Mutating a minibinder against a Clostridium PRD domain-containing protein

The target is a PRD domain-containing protein from Clostridium, possibly a single domain of it: MDLTLRLNILRDAGQIDDEIHGNLLKIIDIVKEKWGIELTEENGAMFITHMSIALKRIKENNIVEPMEDFLYEGLKKEKDFEKSEEMVNTFVQEISISIPEEEKSFIVMHLCTLLSL

The starting design is a 94-residue minibinder: GDDELTLTFRFNSPGFAEEIRDTYKEARPEESEDDDDYELTLRFPRSYFTEEEIDYLQDKAERINDNPPDDEAVVDYILIVIVFLVRRKIRKNQ

Co-folded model of the target and the binder:
């Protein structure tokens, strides 16, 4: 099963709308085109599921609490922290939903986890 | 026991149930047989975490259980923190 199928299932179940669905397909394409990373069910299911939940939460105006400082300091020490920040900053420019800073830190953590294998 | 951290999260509905459980498998090295669609139980060696990390995780579980959410989607950010910390610990031990 691939991530497109996962996204179609989430949309057909009413968990995400067409806007979120289209934005996530764009993110998958950008990650492949700009960083050469092919997101699959194995490496990308956790990231795509989080993005689905986060974008829905944002559209519902339900903002998460900021990441605790001690967690963020640990995150900044990850080898892939700067790359993950660049990836987030790149794809947030290409989607139609404005991502608040509170959500960005958790997206960066997902990308660091994904890139660490 | 004193050497194990157990975290239980309760929900009012199953939400993203199956997809979330399958996606965050690293956070669930041992599952309780008593888990159902409305409860998620995670067990880890306490040595995986610092005392500050344990305090954080226990506080988050307590706050969620005091006002249970409608689905597991509300806890997705806690699950990634757990996965991140577990992976970091495993890397350090290698």
């Amino acid at each position: 099963m691939d991530l497109t199928l996962r996204l179609n299932i989430l949309r057909d179940a009413g968990q995400i709308d067409d806007e979120i669905h289209g934005n996530l397909l764009k993110i998958i394409d950008i990650v492949k085109e700009k960083w050469g990373i092919e997101l699959t069910e194995e490496n990308g299911a956790m990231f795509i599921t989080h993005m689905s939940i986060a974008l829905k939460r944002i559209k519902e105006n339900n903002i998460v609490e900021p990441m605790e400082d001690f967690l963020y300091e640990g995150l900044k020490k990850e080898k892939d922290f700067e790359k993950s920040e660049e990836m987030v900053n790149t794809f947030v420019q290409e989607i139609s939903i404005s991502i608040p800073e509170e959500e960005k830190s958790f997206i960066v953590m997902h990308l660091c986890t994904l890139l660490s294998l | 026991g004193d050497d194990e951290l157990t975290l239980t999260f309760r929900f009012n509905s199953p939400g993203f149930a199956e997809e979330i459980r399958d996606t965050y498998k690293e956070a669930r090295p041992e599952e309780s047989e008593d888990d159902d669609d409305y409860e998620l139980t995670l067990r880890f060696p306490r040595s995986y975490f610092t005392e500050e990390e344990i305090d954080y995780l226990q506080d988050k579980a307590e706050r969620i259980n005091d006002n249970p959410p409608d689905d597991e989607a509300v806890v997705d950010y806690i699950l990634i923190v757990i996965v991140f910390l577990v992976r970091r610990k495993i890397r350090k031990n290698q």

Nothing here is measured in a lab; structures and outcomes alike are computed predictions.

Problem: R63, in the binder's second helix, forms a salt bridge with target E65. What does R63->N do?

Solution: Predicted affinity is about the same, so the starting design stays. N63 has no lasting contact with the target, which suggests that this salt bridge contributes little.

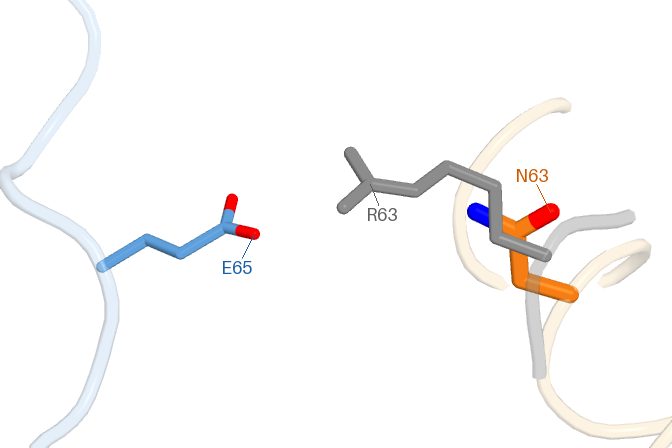
R63->N beside target E65, with the old side chain in gray, the new one in orange and the target in blue. The close-ups each come from a single predicted structure, whose polar contacts are dashed; only those that persist from model to model count as bonds in the text.

Problem: In the binder's third helix, Y77 rests against target V64 and F106, and F84 against target L75, E78 and M109. How does Y77->W + F84->Y fare?

Solution: The modelled interaction hardly changes, and neither mutation is kept. Y84 retains the old contacts and adds a hydrogen bond to target E78, while W77 finds no stable partner. A gain and a loss may cancel, or both may be unimportant.

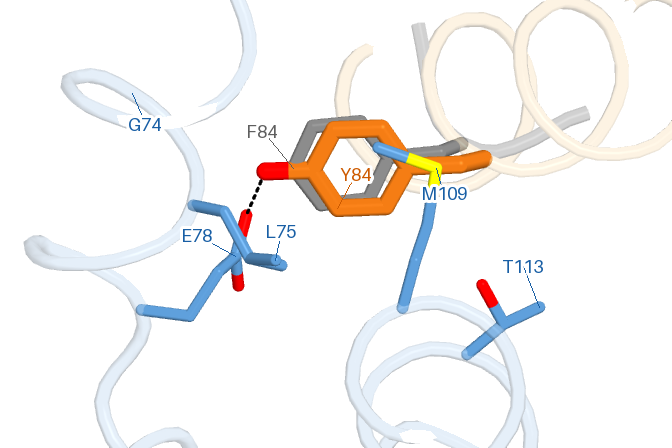
F84->Y among target G74, L75, E78, M109 and T113.

Problem: Binder E53, in the second helix, lies against target F70, and binder Y77 against target V64 and F106. What follows from E53->Q + Y77->D?

Solution: Predicted affinity holds level, and the pair is set aside. Q53 only grazes target F70, while D77 still meets target F106 and forms a salt bridge with target R57. Position 77 apparently does not require an aromatic ring.

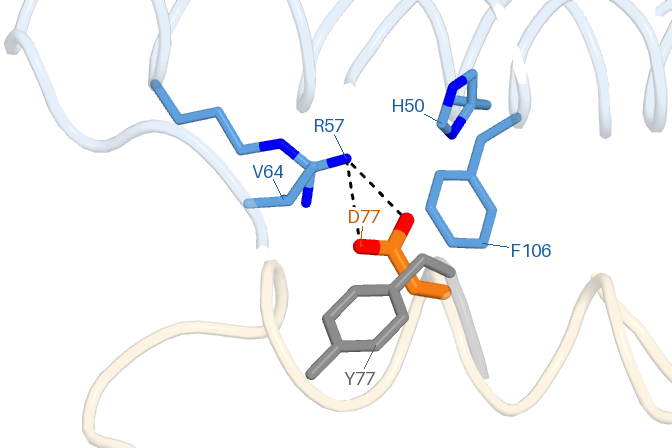
Y77->D with target H50, R57, V64 and F106.

Problem: This round changes only the binder ring that sits on target L75, E78 and M109. What is the effect of F84->W?

Solution: Predicted affinity rises, making this the best design so far. W84 keeps those neighbours, reaches target G74 and hydrogen-bonds to target E78. Tyrosine also makes that bond in the second round, with no net gain, so the broader indole ring's coverage of this largely hydrophobic patch may be what helps.

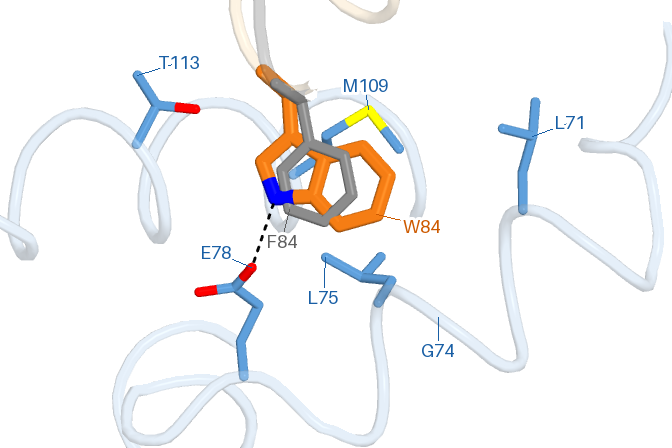
F84->W among target L71, G74, L75, E78, M109 and T113.

Problem: Binder V81, within the third helix, contacts target L71, F106 and M109. What happens with V81->P?

Solution: Predicted affinity falls sharply, and valine stays. P81 still touches target L71 and M109, but both it and binder Y77 lose target F106, and binder D76 slips off target I53. Proline cannot donate a backbone hydrogen bond, so this deep in the helix it probably distorts the binding face.

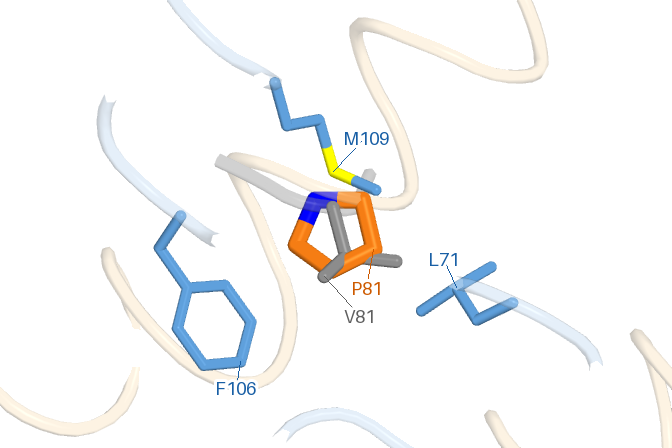
V81->P next to target L71, F106 and M109.

Problem: D76, in the binder's third helix, hydrogen-bonds to target H50, leans on target I53 and forms a salt bridge with target R57. What comes of D76->Q?

Solution: Predicted affinity is similar, so aspartate remains. Q76 gives up the salt bridge but lies against target H50 and I53 and hydrogen-bonds to the H50 backbone. Binder D71 now pairs with target R57, which may compensate.

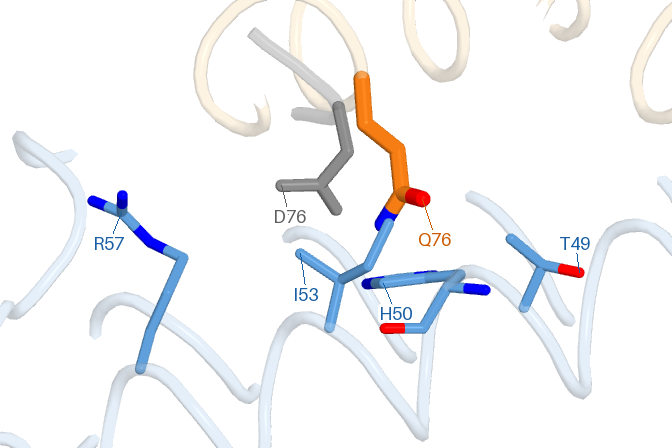
D76->Q with target T49, H50, I53 and R57.

Problem: Along the binder's third helix, Y77 meets target V64 and F106, and I80 meets target H50, M109 and H110. How does Y77->P + I80->G turn out?

Solution: The modelled interaction gets stronger, and both mutations join W84 in the best design so far. P77 keeps the tyrosine's partners, G80 scarcely reaches target M109 and H110, and binder V81 loses target F106. These contacts do not explain the gain, and neither mutation can be credited alone. Proline may be easier to accommodate here than at 81 because it is nearer the helix's start.

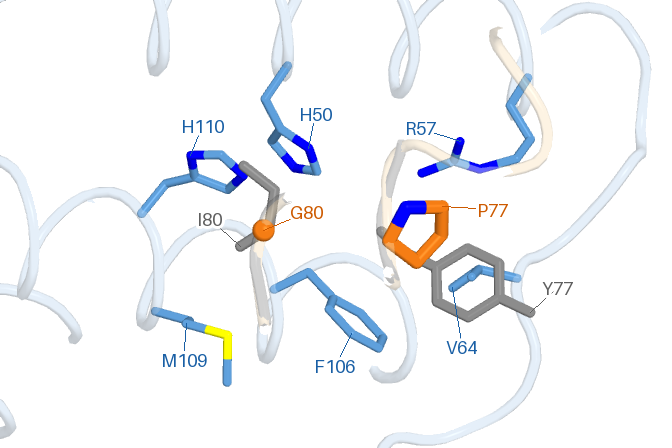
Y77->P + I80->G facing target H50, R57, V64, F106, M109 and H110.

Problem: Also in the binder's third helix, A73 brushes target I53 and R57, and R88 brushes target E78. What does A73->F + R88->V do?

Solution: The pair is predicted to weaken binding and is dropped. Both new side chains make only faint contact, and the binder shifts, taking its T23 and Y24 off target M46. The bulk of F73 could force that move, though the lost charge at 88 may also matter.

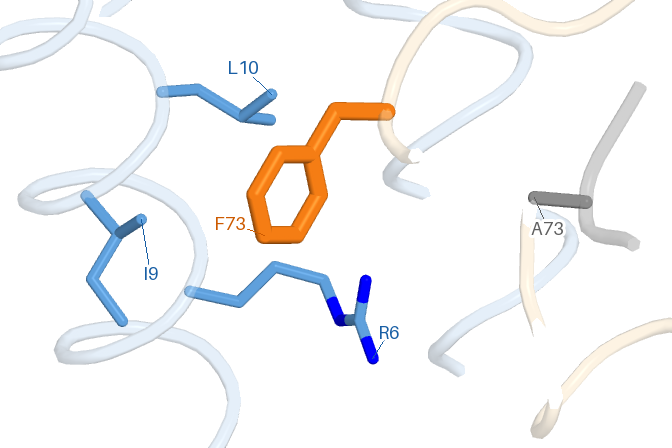
A73->F, with the old binder overlaid on the new pose, near target R6, I9 and L10.

Problem: Given binder A73's light contact with target I53 and R57, what is the result of A73->S?

Solution: Predicted affinity barely moves, and alanine stays. S73 makes a backbone hydrogen bond with target R57, but binder D71 comes close to the likewise negative target E60, possibly offsetting any benefit.

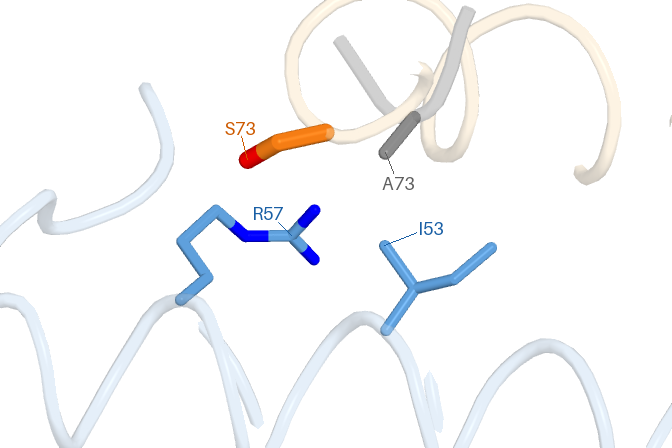
A73->S beside target I53 and R57.

Problem: Binder V81 now rests on target L71 and M109, while binder A73 skims target I53 and R57. How does A73->S + V81->Y compare with the best design so far?

Solution: Predicted affinity is lower, so the pair is discarded. S73 repeats its hydrogen bond, Y81 meets the same residues as valine, and binder R63 loses its salt bridge to target E65. Since A73->S alone is neutral, tyrosine is the likely cause, perhaps because it is too large for this space.

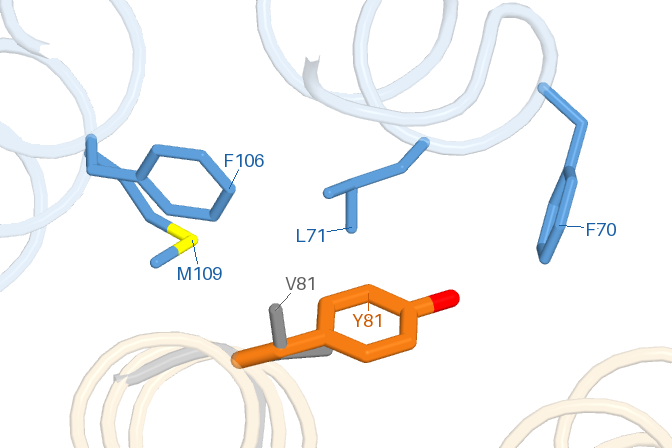
V81->Y among target F70, L71, F106 and M109.

Problem: Y24, in the binder's first helix, lies against target M46. What does Y24->W bring?

Solution: The modelled interaction is about as strong as before, and tyrosine is retained. W24 only just reaches target M46, so close packing from this position seems dispensable.

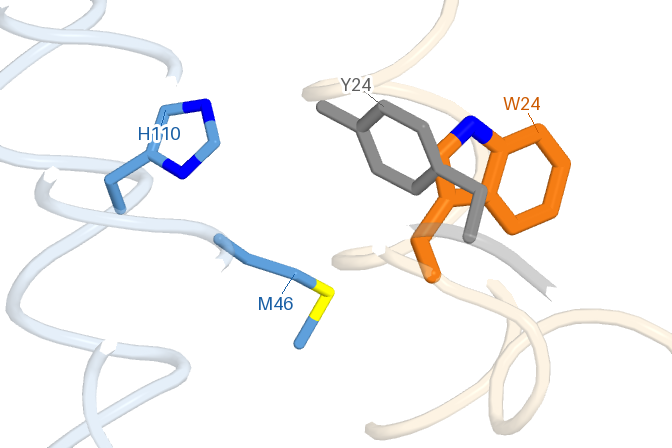
Y24->W with target M46 and H110.

Problem: Y56, in the binder's second helix, spans target E68, F70 and L71. What happens with Y56->K?

Solution: Predicted affinity falls, and the mutation is rejected. Of those target residues, K56 contacts only F70. New contacts elsewhere, including a salt bridge from binder K60 to target E68, do not make up the difference. A flat aromatic ring probably covers this hydrophobic surface better than a flexible, charged chain.

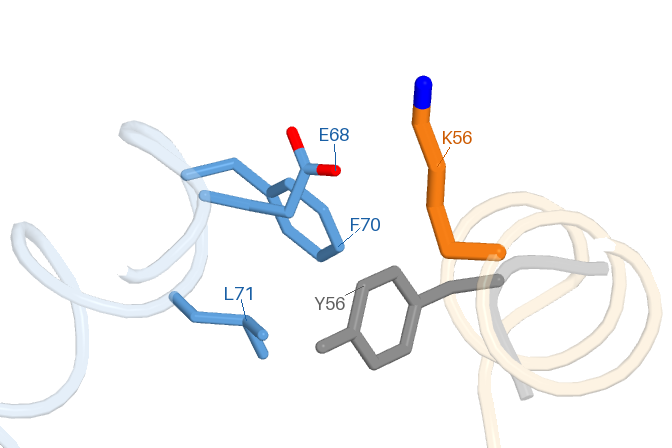
Y56->K next to target E68, F70 and L71.

Problem: Binder E19, in the first helix, grazes target R6, I9 and L10, and binder D76 engages target H50, I53 and R57. What follows from E19->Q + D76->E?

Solution: Predicted affinity is essentially unchanged, and neither is carried forward. Q19 lightly touches target L10 and Q15. E76 reproduces the aspartate's hydrogen bond, packing and salt bridge, so the site appears to have room for a longer acid.

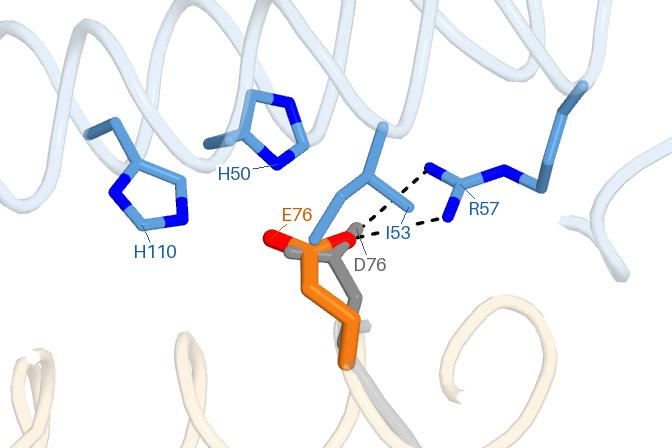
D76->E with target H50, I53, R57 and H110.

Problem: E52, in the binder's second helix, sits against target F70. How does E52->D fare?

Solution: The modelled interaction stays much the same, and glutamate remains. The shorter D52 still reaches target F70, suggesting that length is not critical here.

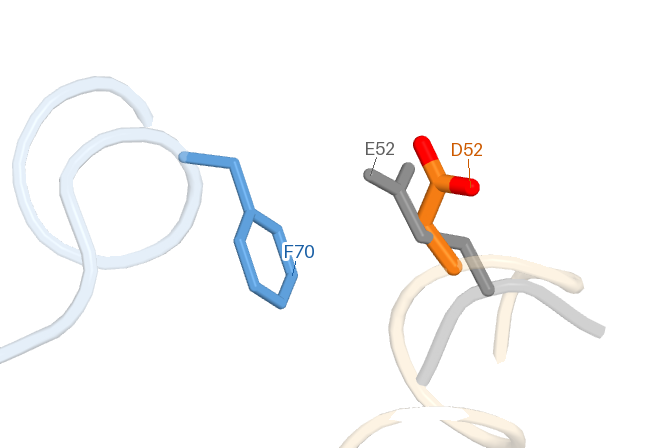
E52->D beside target F70.

Problem: Binder F16, in the first helix, touches target L10, Q15 and I53 in the starting design but has no consistent partner in the best design so far. What does F16->Q do?

Solution: It is predicted to strengthen binding and is kept. Q16 makes no consistent target contact either, so the contacts offer no explanation. One possibility is that a polar side chain suits a position that no longer lies against the target.

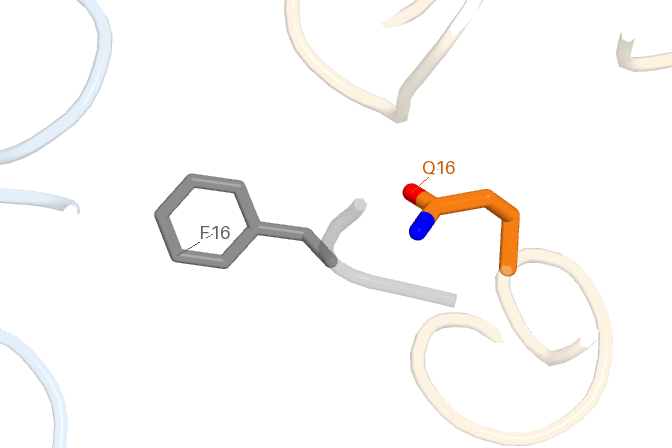
F16->Q, with the old binder overlaid on the new pose and no target residue near enough to draw.

Problem: E52->K reverses the charge of a binder residue resting on target F70. What is the effect?

Solution: Predicted affinity is about level, and the mutation is not adopted. K52 still meets target F70, while binder T23 loses touch with target A45. With glutamate, aspartate and lysine faring alike, charge seems unimportant at 52.

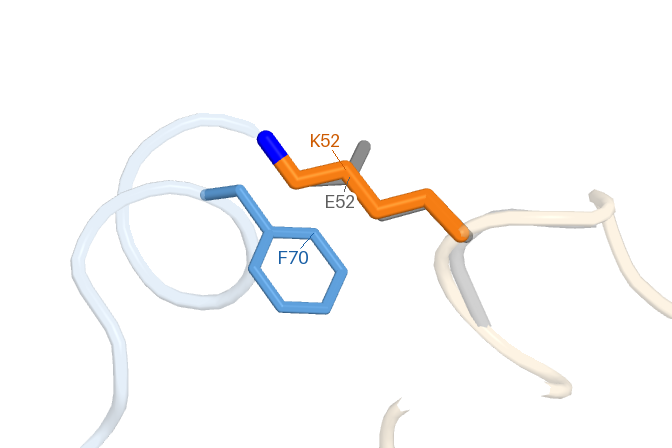
E52->K beside target F70.

Problem: Binder D76 lies against target H50 and I53, with a hydrogen bond to the histidine and a salt bridge to target R57. What comes of D76->S?

Solution: The modelled interaction gets weaker, so aspartate stays. S76 keeps the hydrogen bond and the contact with target I53, but loses the salt bridge and the packing against target H50. Binder R91 also loses a hydrogen bond to target S116. Because uncharged glutamine is tolerated, serine's small size is a likelier cause than lost charge alone.

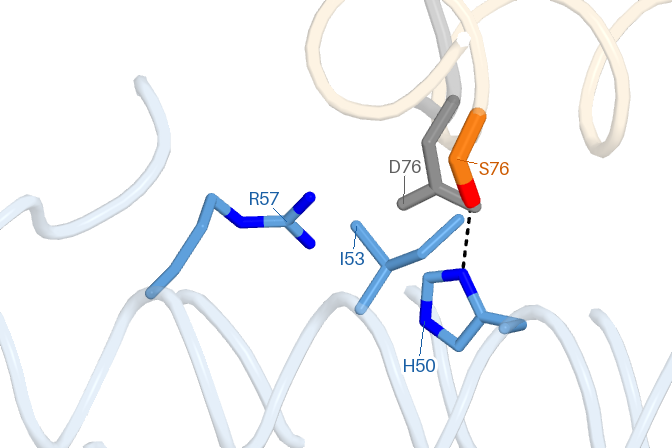
D76->S with target H50, I53 and R57.

The best design overall carries F16->Q + Y77->P + I80->G + F84->W. Its interface is confidently modelled, and its predicted affinity is far higher than the starting design's. Its sequence is: GDDELTLTFRFNSPGQAEEIRDTYKEARPEESEDDDDYELTLRFPRSYFTEEEIDYLQDKAERINDNPPDDEAVVDPILGVIVWLVRRKIRKNQ

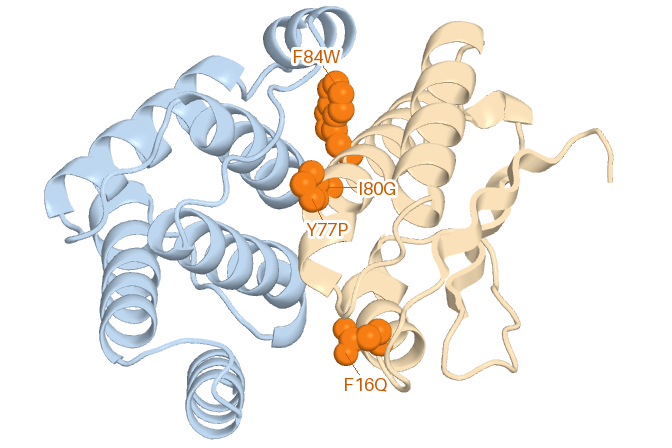
The whole final complex, with the target in pale blue, the binder in pale orange and side chains that differ from the start as orange spheres.

The predictions favor a binder whose third helix carries most of the interface. They prefer tryptophan at 84, covering target G74, L75 and M109 and hydrogen-bonding to target E78, and a compact valine at 81 against target L71 and M109. Position 76 needs a polar side chain large enough to lie against target H50 and I53, such as aspartate, glutamate or glutamine. Proline at 77 and glycine at 80 are favored as a pair. On the other helices, an aromatic Y56 suits target F70 and L71, and glutamine is preferred to phenylalanine at 16, while 24, 52 and 63 tolerate the changes tried. The predictions advise against proline or tyrosine at 81, serine at 76, lysine at 56, and phenylalanine at 73 combined with valine at 88.